# Side-chain changes in a minibinder against an Orf172 domain protein

The target was a bacterial protein containing a bacteriophage T5 Orf172 DNA-binding domain.

Target sequence: MSDIIYVLTNEAMPGYVKIGKTSTNLEQRIRELSASTSVPMPFTPHYACTVANATFVERQLHDAFGDNRVNPKREFFAIDPERVVAALKLAQIEDITPGHDIVDSPEDQRALDEARERRGRFNFDMVNIPLGAELHFSRDNTITARVIGRTGSESIEFNGRPTSLSAAAQEVLGYRNVVSGTAHWSYEGETLDERRRRMDESE

The site comprised two helical stretches of the target, Phe56 to Asp67 and Arg83 to Ala91, bordered by Ala52, Asn53, Gln92 and Ile93. The binder was a helical protein of 73 residues.

Starting binder sequence: MSEEEIKEIRKEYRKSVEEYVKENPDVTEEEVVEELAPKVMEKLKELTDTKESKAAVRMMLYRMGTVVKKERR

This is the structural model for those sequences.
């Protein structure tokens, strides 16, 4: 068994990440966490890696991101998961992020699929962003994209070519897993997910 | 930091870890971190001085200490 650090997200709790460790099977650990009655959706493994000492690494991460911790008794952080991944890249031995969903039932898979479909049907009119607007990558404001369509696979121009929010974000991050484009691009100081959630609640 | 910058930092400080472990054969990984992390952070101060980068450096040095100690056994 290896020392494993995981970074989890949950569609029911956008903007939060769980940072934890396990010495046992990663997928089984995620199933256990997802089976809690207080968690309405299964967890999604955003990143997972082996490290030399998971107890030490977890302690360093919890300390480094302590200002973003929601409750000192809980291991949840209001932070972009990519900041955690960036720190982990210096500690990791091997990236073991699962390339598939970890679910126990068809009902859980349908719930995930529906949540992602709603998120994937994003359009810029929902958040009052006009054509021609400039978006900034949330981790690096020098990386920009321009809005050229309301929605779809060619809704932005990035590096001189039409593409999607998700494809551009995945290219910037270099990850094998699909990423949420609306979680990684910002307008007027907030991510597109934050802006959509704020505007949905105002209705 | 770029991946190329990370690789160069790893190469430079691996040698420091090797020297320290050689001079202190019974040293723990945490002792390696406490001795060397302030020196690394002082050199990186103009590039970064965040809790995130400090944690990353500490985790990197821990890993290097583990590798170096295994190689000497």
């Amino acid at each position: 068994m290896s020392d494993i650090i995981y970074v989890l997200t949950n569609e029911a709790m956008p903007g939060y990440v769980k940072i934890g460790k396990t010495s046992t099977n990663l997928e089984q650990r995620i199933r256990e966490l997802s089976a809690s009655t207080s968690v309405p959706m299964p967890f999604t493994p955003h990143y997972a890696c082996t490290v030399a000492n998971a107890t030490f690494v977890e302690r360093q991460l919890h300390d480094a991101f302590g200002d973003n911790r929601v409750n000192p008794k809980r291991e949840f952080f209001a932070i972009d998961p990519e900041r955690v991944v960036a720190a982990l890249k210096l500690a990791q031995i091997e990236d073991i992020t699962p390339g598939h969903d970890i679910v126990d039932s068809p009902e859980d898979q349908r719930a995930l699929d529906e949540a992602r479909e709603r998120r994937g049907r994003f359009n810029f009119d929902m958040v009052n962003i006009p054509l021609g607007a400039e978006l900034h990558f949330s981790r690096d404001n020098t990386i920009t994209a321009r809005v050229i369509g309301r929605t779809g696979s060619e809704s932005i121009e990035f590096n001189g070519r039409p593409t999607s929010l998700s494809a551009a974000a995945q290219e910037v991050l270099g990850y094998r897993n699909v990423v949420s484009g609306t979680a990684h691009w910002s307008y007027e100081g907030e991510t597109l997910d934050e802006r959509r959630r704020r505007m949905d609640e105002s209705e | 930091m770029s991946e190329e910058e990370i690789k160069e930092i790893r190469k430079e400080y691996r040698k420091s870890v090797e020297e320290y472990v050689k001079e202190n054969p019974d040293v723990t990984e945490e002792e390696v971190v406490e001795e060397l992390a302030p020196k690394v952070m002082e050199k990186l101060k103009e590039l970064t001085d965040t809790k995130e980068s400090k944690a990353a450096v500490r985790m990197m040095l821990y890993r290097m200490g583990t590798v170096v100690k295994k190689e000497r056994r």

All structures and effects on binding were computed, and none was measured. Each round changed the binder and was compared with the reference, the best design up to that point.

## The central face of helix 3

In round 1, A55I was predicted to be very harmful. Binder Ala55, in helix 3, had rested against target Gln60, whereas the isoleucine variant could not be placed reliably on the target. A branched side chain probably needed more room than the two helices allowed.

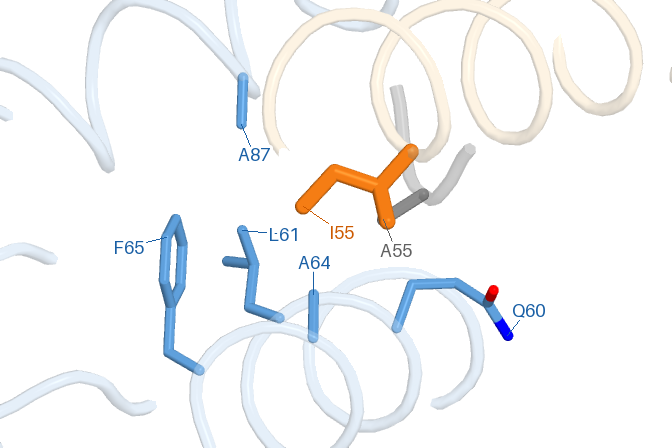
The A55I change near target Gln60, Leu61, Ala64, Phe65 and Ala87, with the old side chain in gray, the new one in orange and target residues in blue. Throughout, dashed lines are the polar contacts of just the one model drawn; the text goes by what most predictions agree on, which may be fewer bonds.

Round 2 introduced A56V, which ranked far worse. Binder Ala56 had touched target Leu90, and valine left the binding arrangement uncertain. Valine adds only two methyl groups, suggesting a tight fit, although its weaker preference for helices may also have mattered.

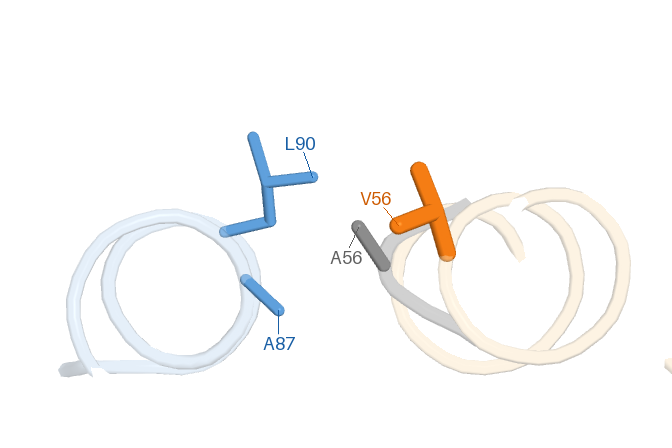
The A56V change beside target Ala87 and Leu90.

## Helix 3 along the edge of the site

Y62W/R63K, in round 3, was expected to hurt binding. Binder Tyr62 had contacted target Ala52, Asn53 and Phe56 and formed a hydrogen bond with Asn53. Tryptophan, which lacks the hydroxyl, lost that bond and the Ala52 contact. Binder Lys63 kept arginine's contact with target Ala91 and added a backbone hydrogen bond to Gln92, while binder Glu30 lost touch with target Phe56. The effects of the two changes could not be separated.

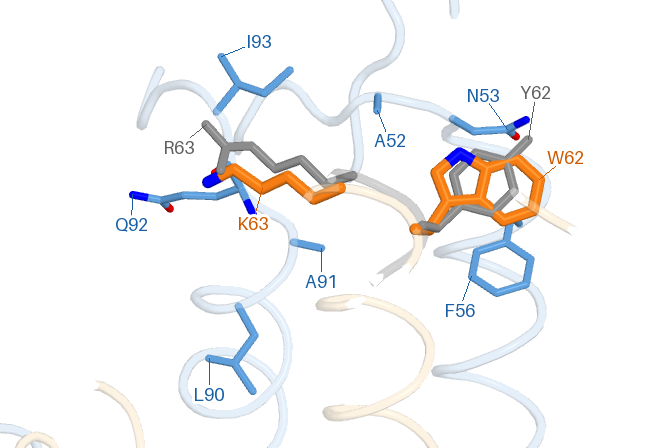
The Y62W/R63K changes with target Ala52, Asn53, Phe56 and Leu90 to Ile93.

In round 4, R63F was predicted to stabilize the complex greatly and became the reference. Binder Arg63 had touched only target Ala91, but phenylalanine also reached Ala52 and Ile93, a nonpolar patch that plausibly suited its ring. Elsewhere, binder Met1 and Ile9 gained contacts with target Leu90, and binder Ile6 with target Lys89, although binder Met59 lost target Ala91.

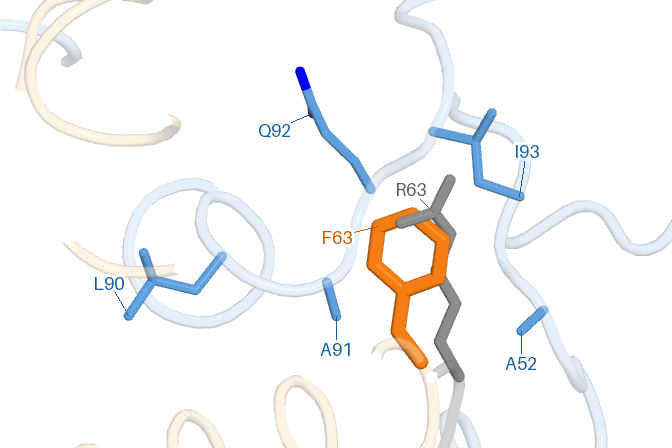
The R63F change among target Ala52, Leu90, Ala91, Gln92 and Ile93.

The change in round 5, M60F, ranked far below this reference. Both side chains at binder position 60 lay against target Leu90, but binder Glu30 lost its contact with target Phe56. A rigid ring may have fitted less well than flexible methionine and shifted the binder.

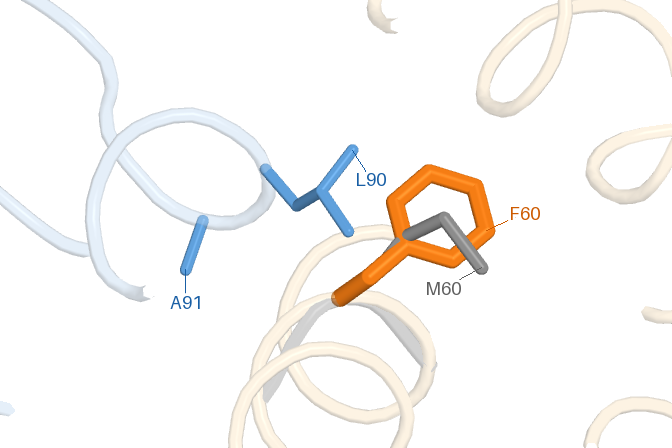
The M60F change next to target Leu90 and Ala91.

## The two ends of helix 3 and their neighbours

Round 6 tested E52T, which was predicted to be harmful. Binder Glu52, early in helix 3, had leaned on target Phe65 and formed a salt bridge with target Arg83. The shorter, neutral threonine made only a hydrogen bond to Arg83. Binder Asp49 gained a salt bridge to that arginine, apparently without making up the loss.

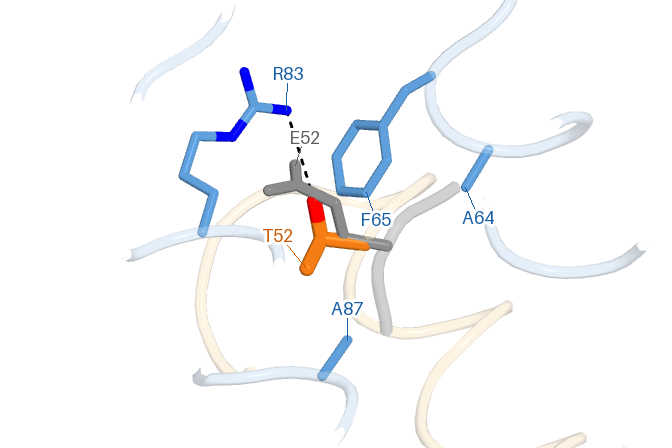
The E52T change with target Ala64, Phe65, Arg83 and Ala87.

M64L was expected to help in round 7 and was carried forward alongside Phe63. Neither side chain at binder position 64 touched the target consistently, and binder Phe63 lost its contact with target Ala91, so the contacts did not explain the gain. Leucine may have improved packing within the binder.

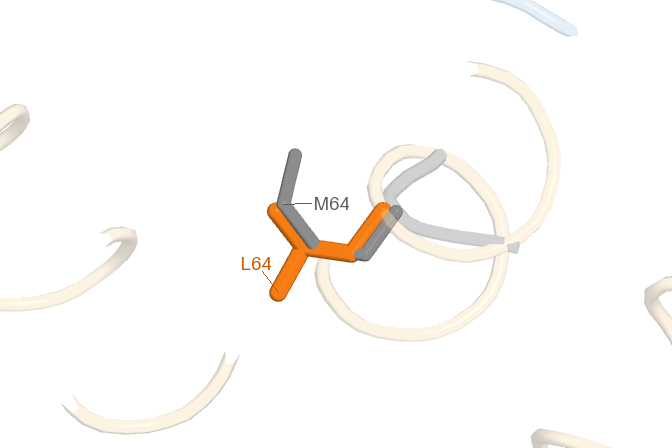
The M64L change, with no target residue close enough to be drawn.

In round 8, I6L was predicted to destabilize the complex severely. Binder Ile6, in helix 1, had contacted target Lys89 and Leu90, and leucine did the same. The contacts offered no explanation, although these isomers branch at different carbons and may have fitted differently.

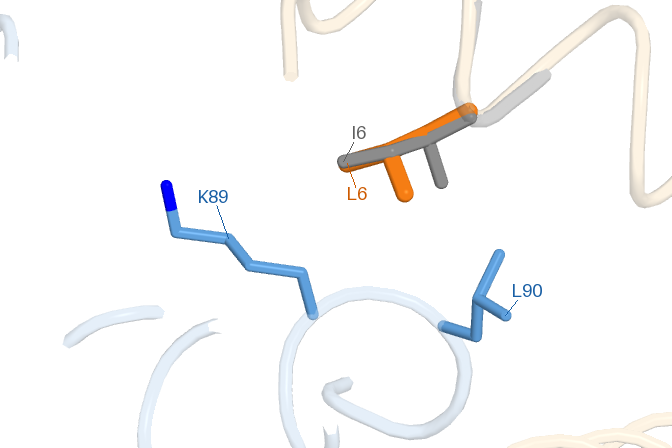
The I6L change beside target Lys89 and Leu90.

Round 9 combined E34K/F63R and ranked worse. Binder position 34, in helix 2, made no lasting target contact with either charge. Binder Phe63, by then resting on target Ile93, gave way to an arginine that touched Ala91 and formed a hydrogen bond with the Gln92 backbone. Either the lost Ile93 contact or the charge reversal could have been responsible.

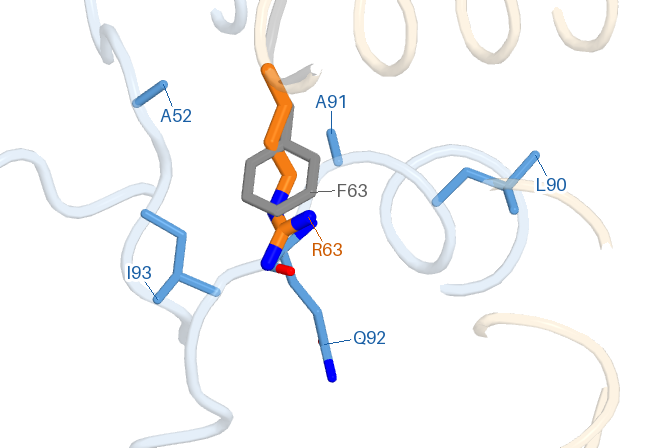
The F63R change with target Ala52 and Leu90 to Ile93.

For E52S, in round 10, the prediction was a large loss of stability. Serine kept binder Glu52's contact with target Phe65 but lost the salt bridge to target Arg83. Together with the threonine result, this suggested that a small hydroxyl side chain was a poor substitute for the carboxylate.

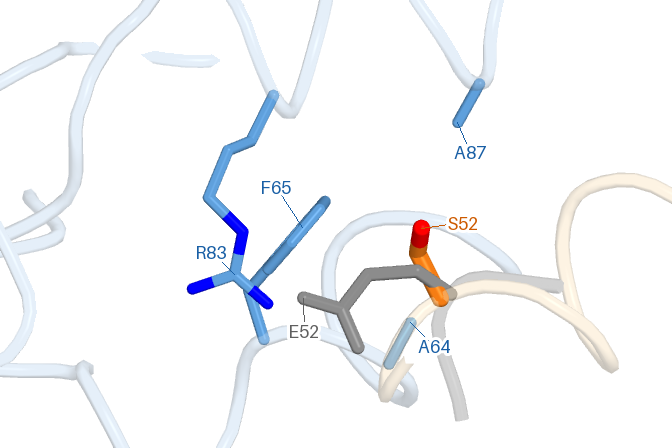
The E52S change near target Ala64, Phe65, Arg83 and Ala87.

## The central face and the helix 2 surface

A56L/R58A, in round 11, was predicted to be very harmful. In the reference, binder Ala56 sat against target Ala87, and binder Arg58 lay along target Gln60 and formed a hydrogen bond with it. No dependable arrangement emerged for the variant. Crowding at position 56 would agree with round 2, but removing the arginine could also have contributed.

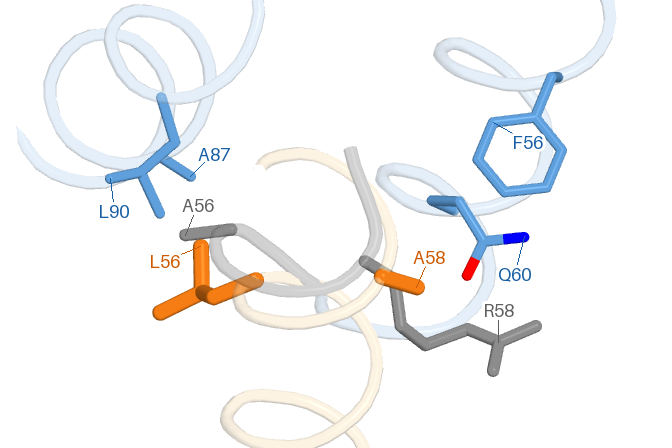
The A56L/R58A changes with target Phe56, Gln60, Ala87 and Leu90.

Round 12 paired K43E/F63R, ranked better and supplied the next reference, which retained Leu64. Binder position 43, in helix 2, had no persistent target contact before or after. Binder Arg63 preserved phenylalanine's contact with target Ile93, while adding Ala91 and a hydrogen bond to the Gln92 backbone. The same F63R change had appeared in round 9 without reaching Ile93, so its value may have depended on the accompanying charge change. Neither K43E nor F63R could be credited alone.

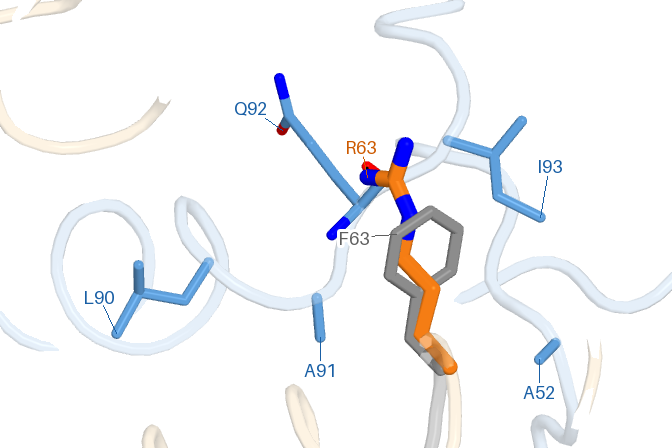
The F63R change alongside target Ala52, Leu90, Ala91, Gln92 and Ile93.

## The surfaces around target Leu90, Arg83 and Leu61

In round 13, M60I was expected to hurt considerably. Isoleucine still touched target Leu90, and binder Ala55 and Met59 gained target Ala64 and Ala91, respectively. However, binder Met1 and Ile9 lost target Leu90, and binder Ile6 lost target Lys89. As with phenylalanine, a differently shaped hydrophobic side chain seemed to alter how the binder sat.

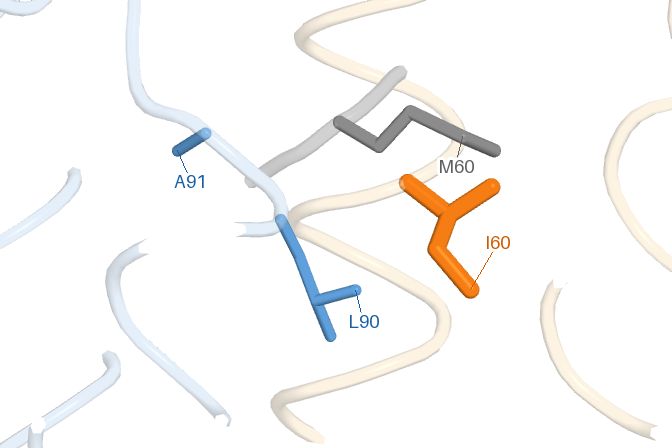
The M60I change beside target Leu90 and Ala91.

R10E/M60E ranked far worse in round 14. Binder Arg10, in helix 1, had touched target Leu90 and donated hydrogen bonds to the backbone of Lys89, Leu90 and Gln92. Glutamate cannot donate such bonds when charged and made no stable contact. Binder Glu60 still met target Leu90, placing a charge beside a nonpolar side chain. Among other shifts, binder Ile9 lost target Leu90, and binder Arg63 lost target Ile93 and moved its backbone hydrogen bond from Gln92 to Leu90. Both changes were plausible liabilities.

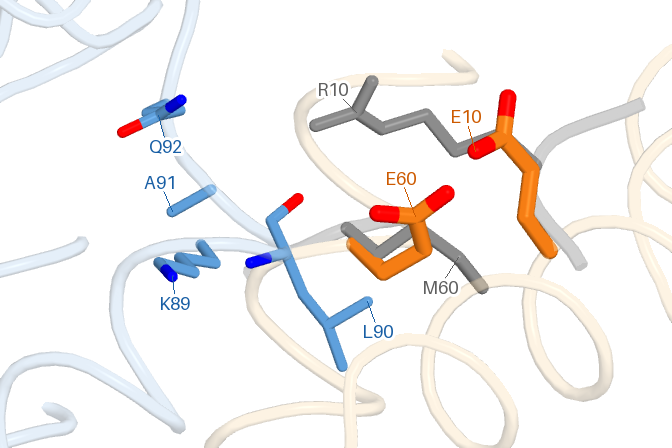
The R10E/M60E changes with target Lys89, Leu90, Ala91 and Gln92.

Round 15 made E52D, which was predicted to destabilize the complex strongly. Aspartate preserved binder Glu52's salt bridge with target Arg83 but, being one carbon shorter, missed target Phe65. Binder Met59 gained target Leu90 and Ala91, while the contacts lost in round 13 were lost again. Charge alone therefore appeared insufficient at this position.

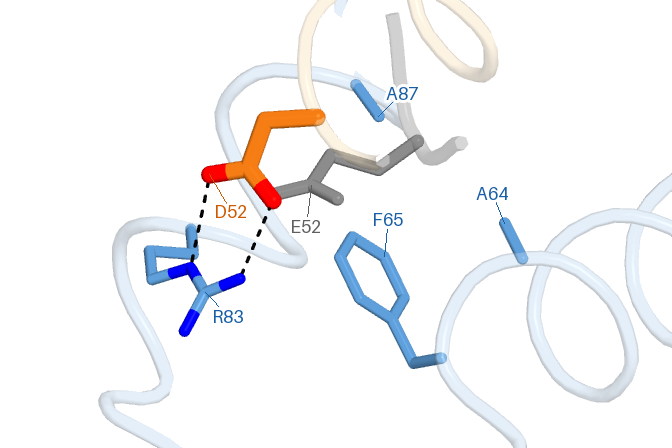
The E52D change among target Ala64, Phe65, Arg83 and Ala87.

In round 16, R10W/M59S was predicted to be highly harmful. Of binder Arg10's backbone hydrogen bonds, tryptophan kept only the one to target Leu90. Binder Met59 had nestled against target Val57, Gln60 and Leu61, whereas serine merely grazed Phe56, Val57, Gln60 and Ala91, probably leaving nonpolar space unfilled. Binder Arg58 and Arg63 gained contacts with target Phe56 and Ala52, respectively. The loss could not be assigned to one change.

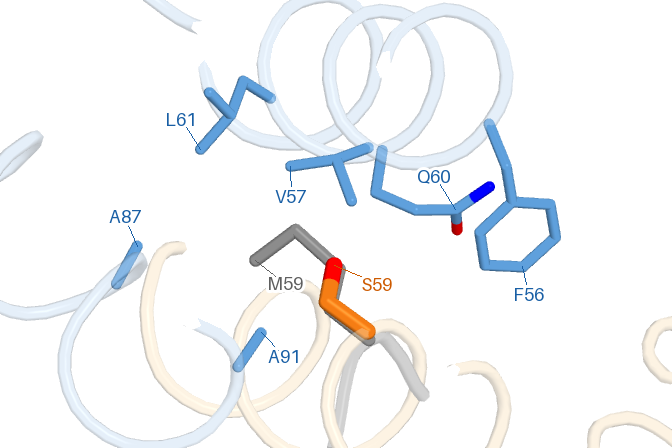
The M59S change with target Phe56, Val57, Gln60, Leu61, Ala87 and Ala91.

## The complex as a whole

The best design was the reference from round 12, which ranked far better than the start and had a confidently predicted interface.

Final binder sequence: MSEEEIKEIRKEYRKSVEEYVKENPDVTEEEVVEELAPKVMEELKELTDTKESKAAVRMMLYRLGTVVKKERR

Because position 63 had returned to arginine, only K43E and M64L distinguished it from the start. Neither position touched the target consistently, so their joint benefit was presumably indirect, perhaps through the binder's internal packing or charge.

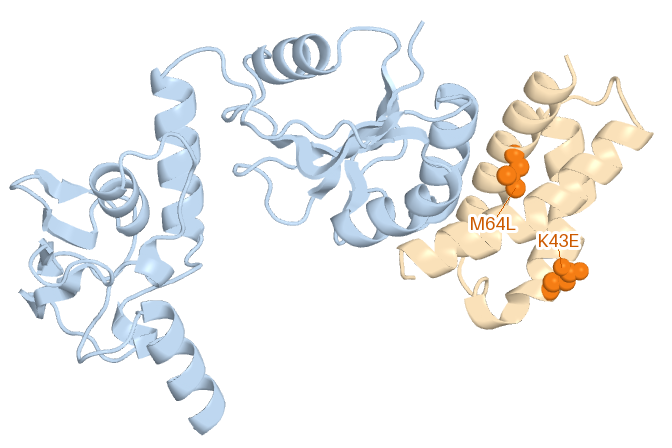
The whole final complex, with the target in pale blue, the binder in pale orange and the side chains that differ from the start as orange spheres.

Overall, the predictions favored a closely fitted helix 3, with small alanines at binder positions 55 and 56 and flexible methionines at 59 and 60. Met59 covered target Val57, Gln60 and Leu61, while Met60 joined binder Ile6 and Ile9 around target Leu90. Binder position 52 did best with glutamate, which reached both target Phe65 and Arg83. At binder position 63, phenylalanine or arginine could serve, and the favored designs reached target Ile93 with either.

The favored designs also retained binder Arg10 against the target backbone from Lys89 to Gln92, binder Arg58 at target Gln60, and binder Tyr62 at target Asn53, although these residues were only changed in pairs with others. The predictions argued against added bulk at binder positions 55 and 56, shorter side chains at 52, a ring or branch at 60, and even leucine in place of Ile6.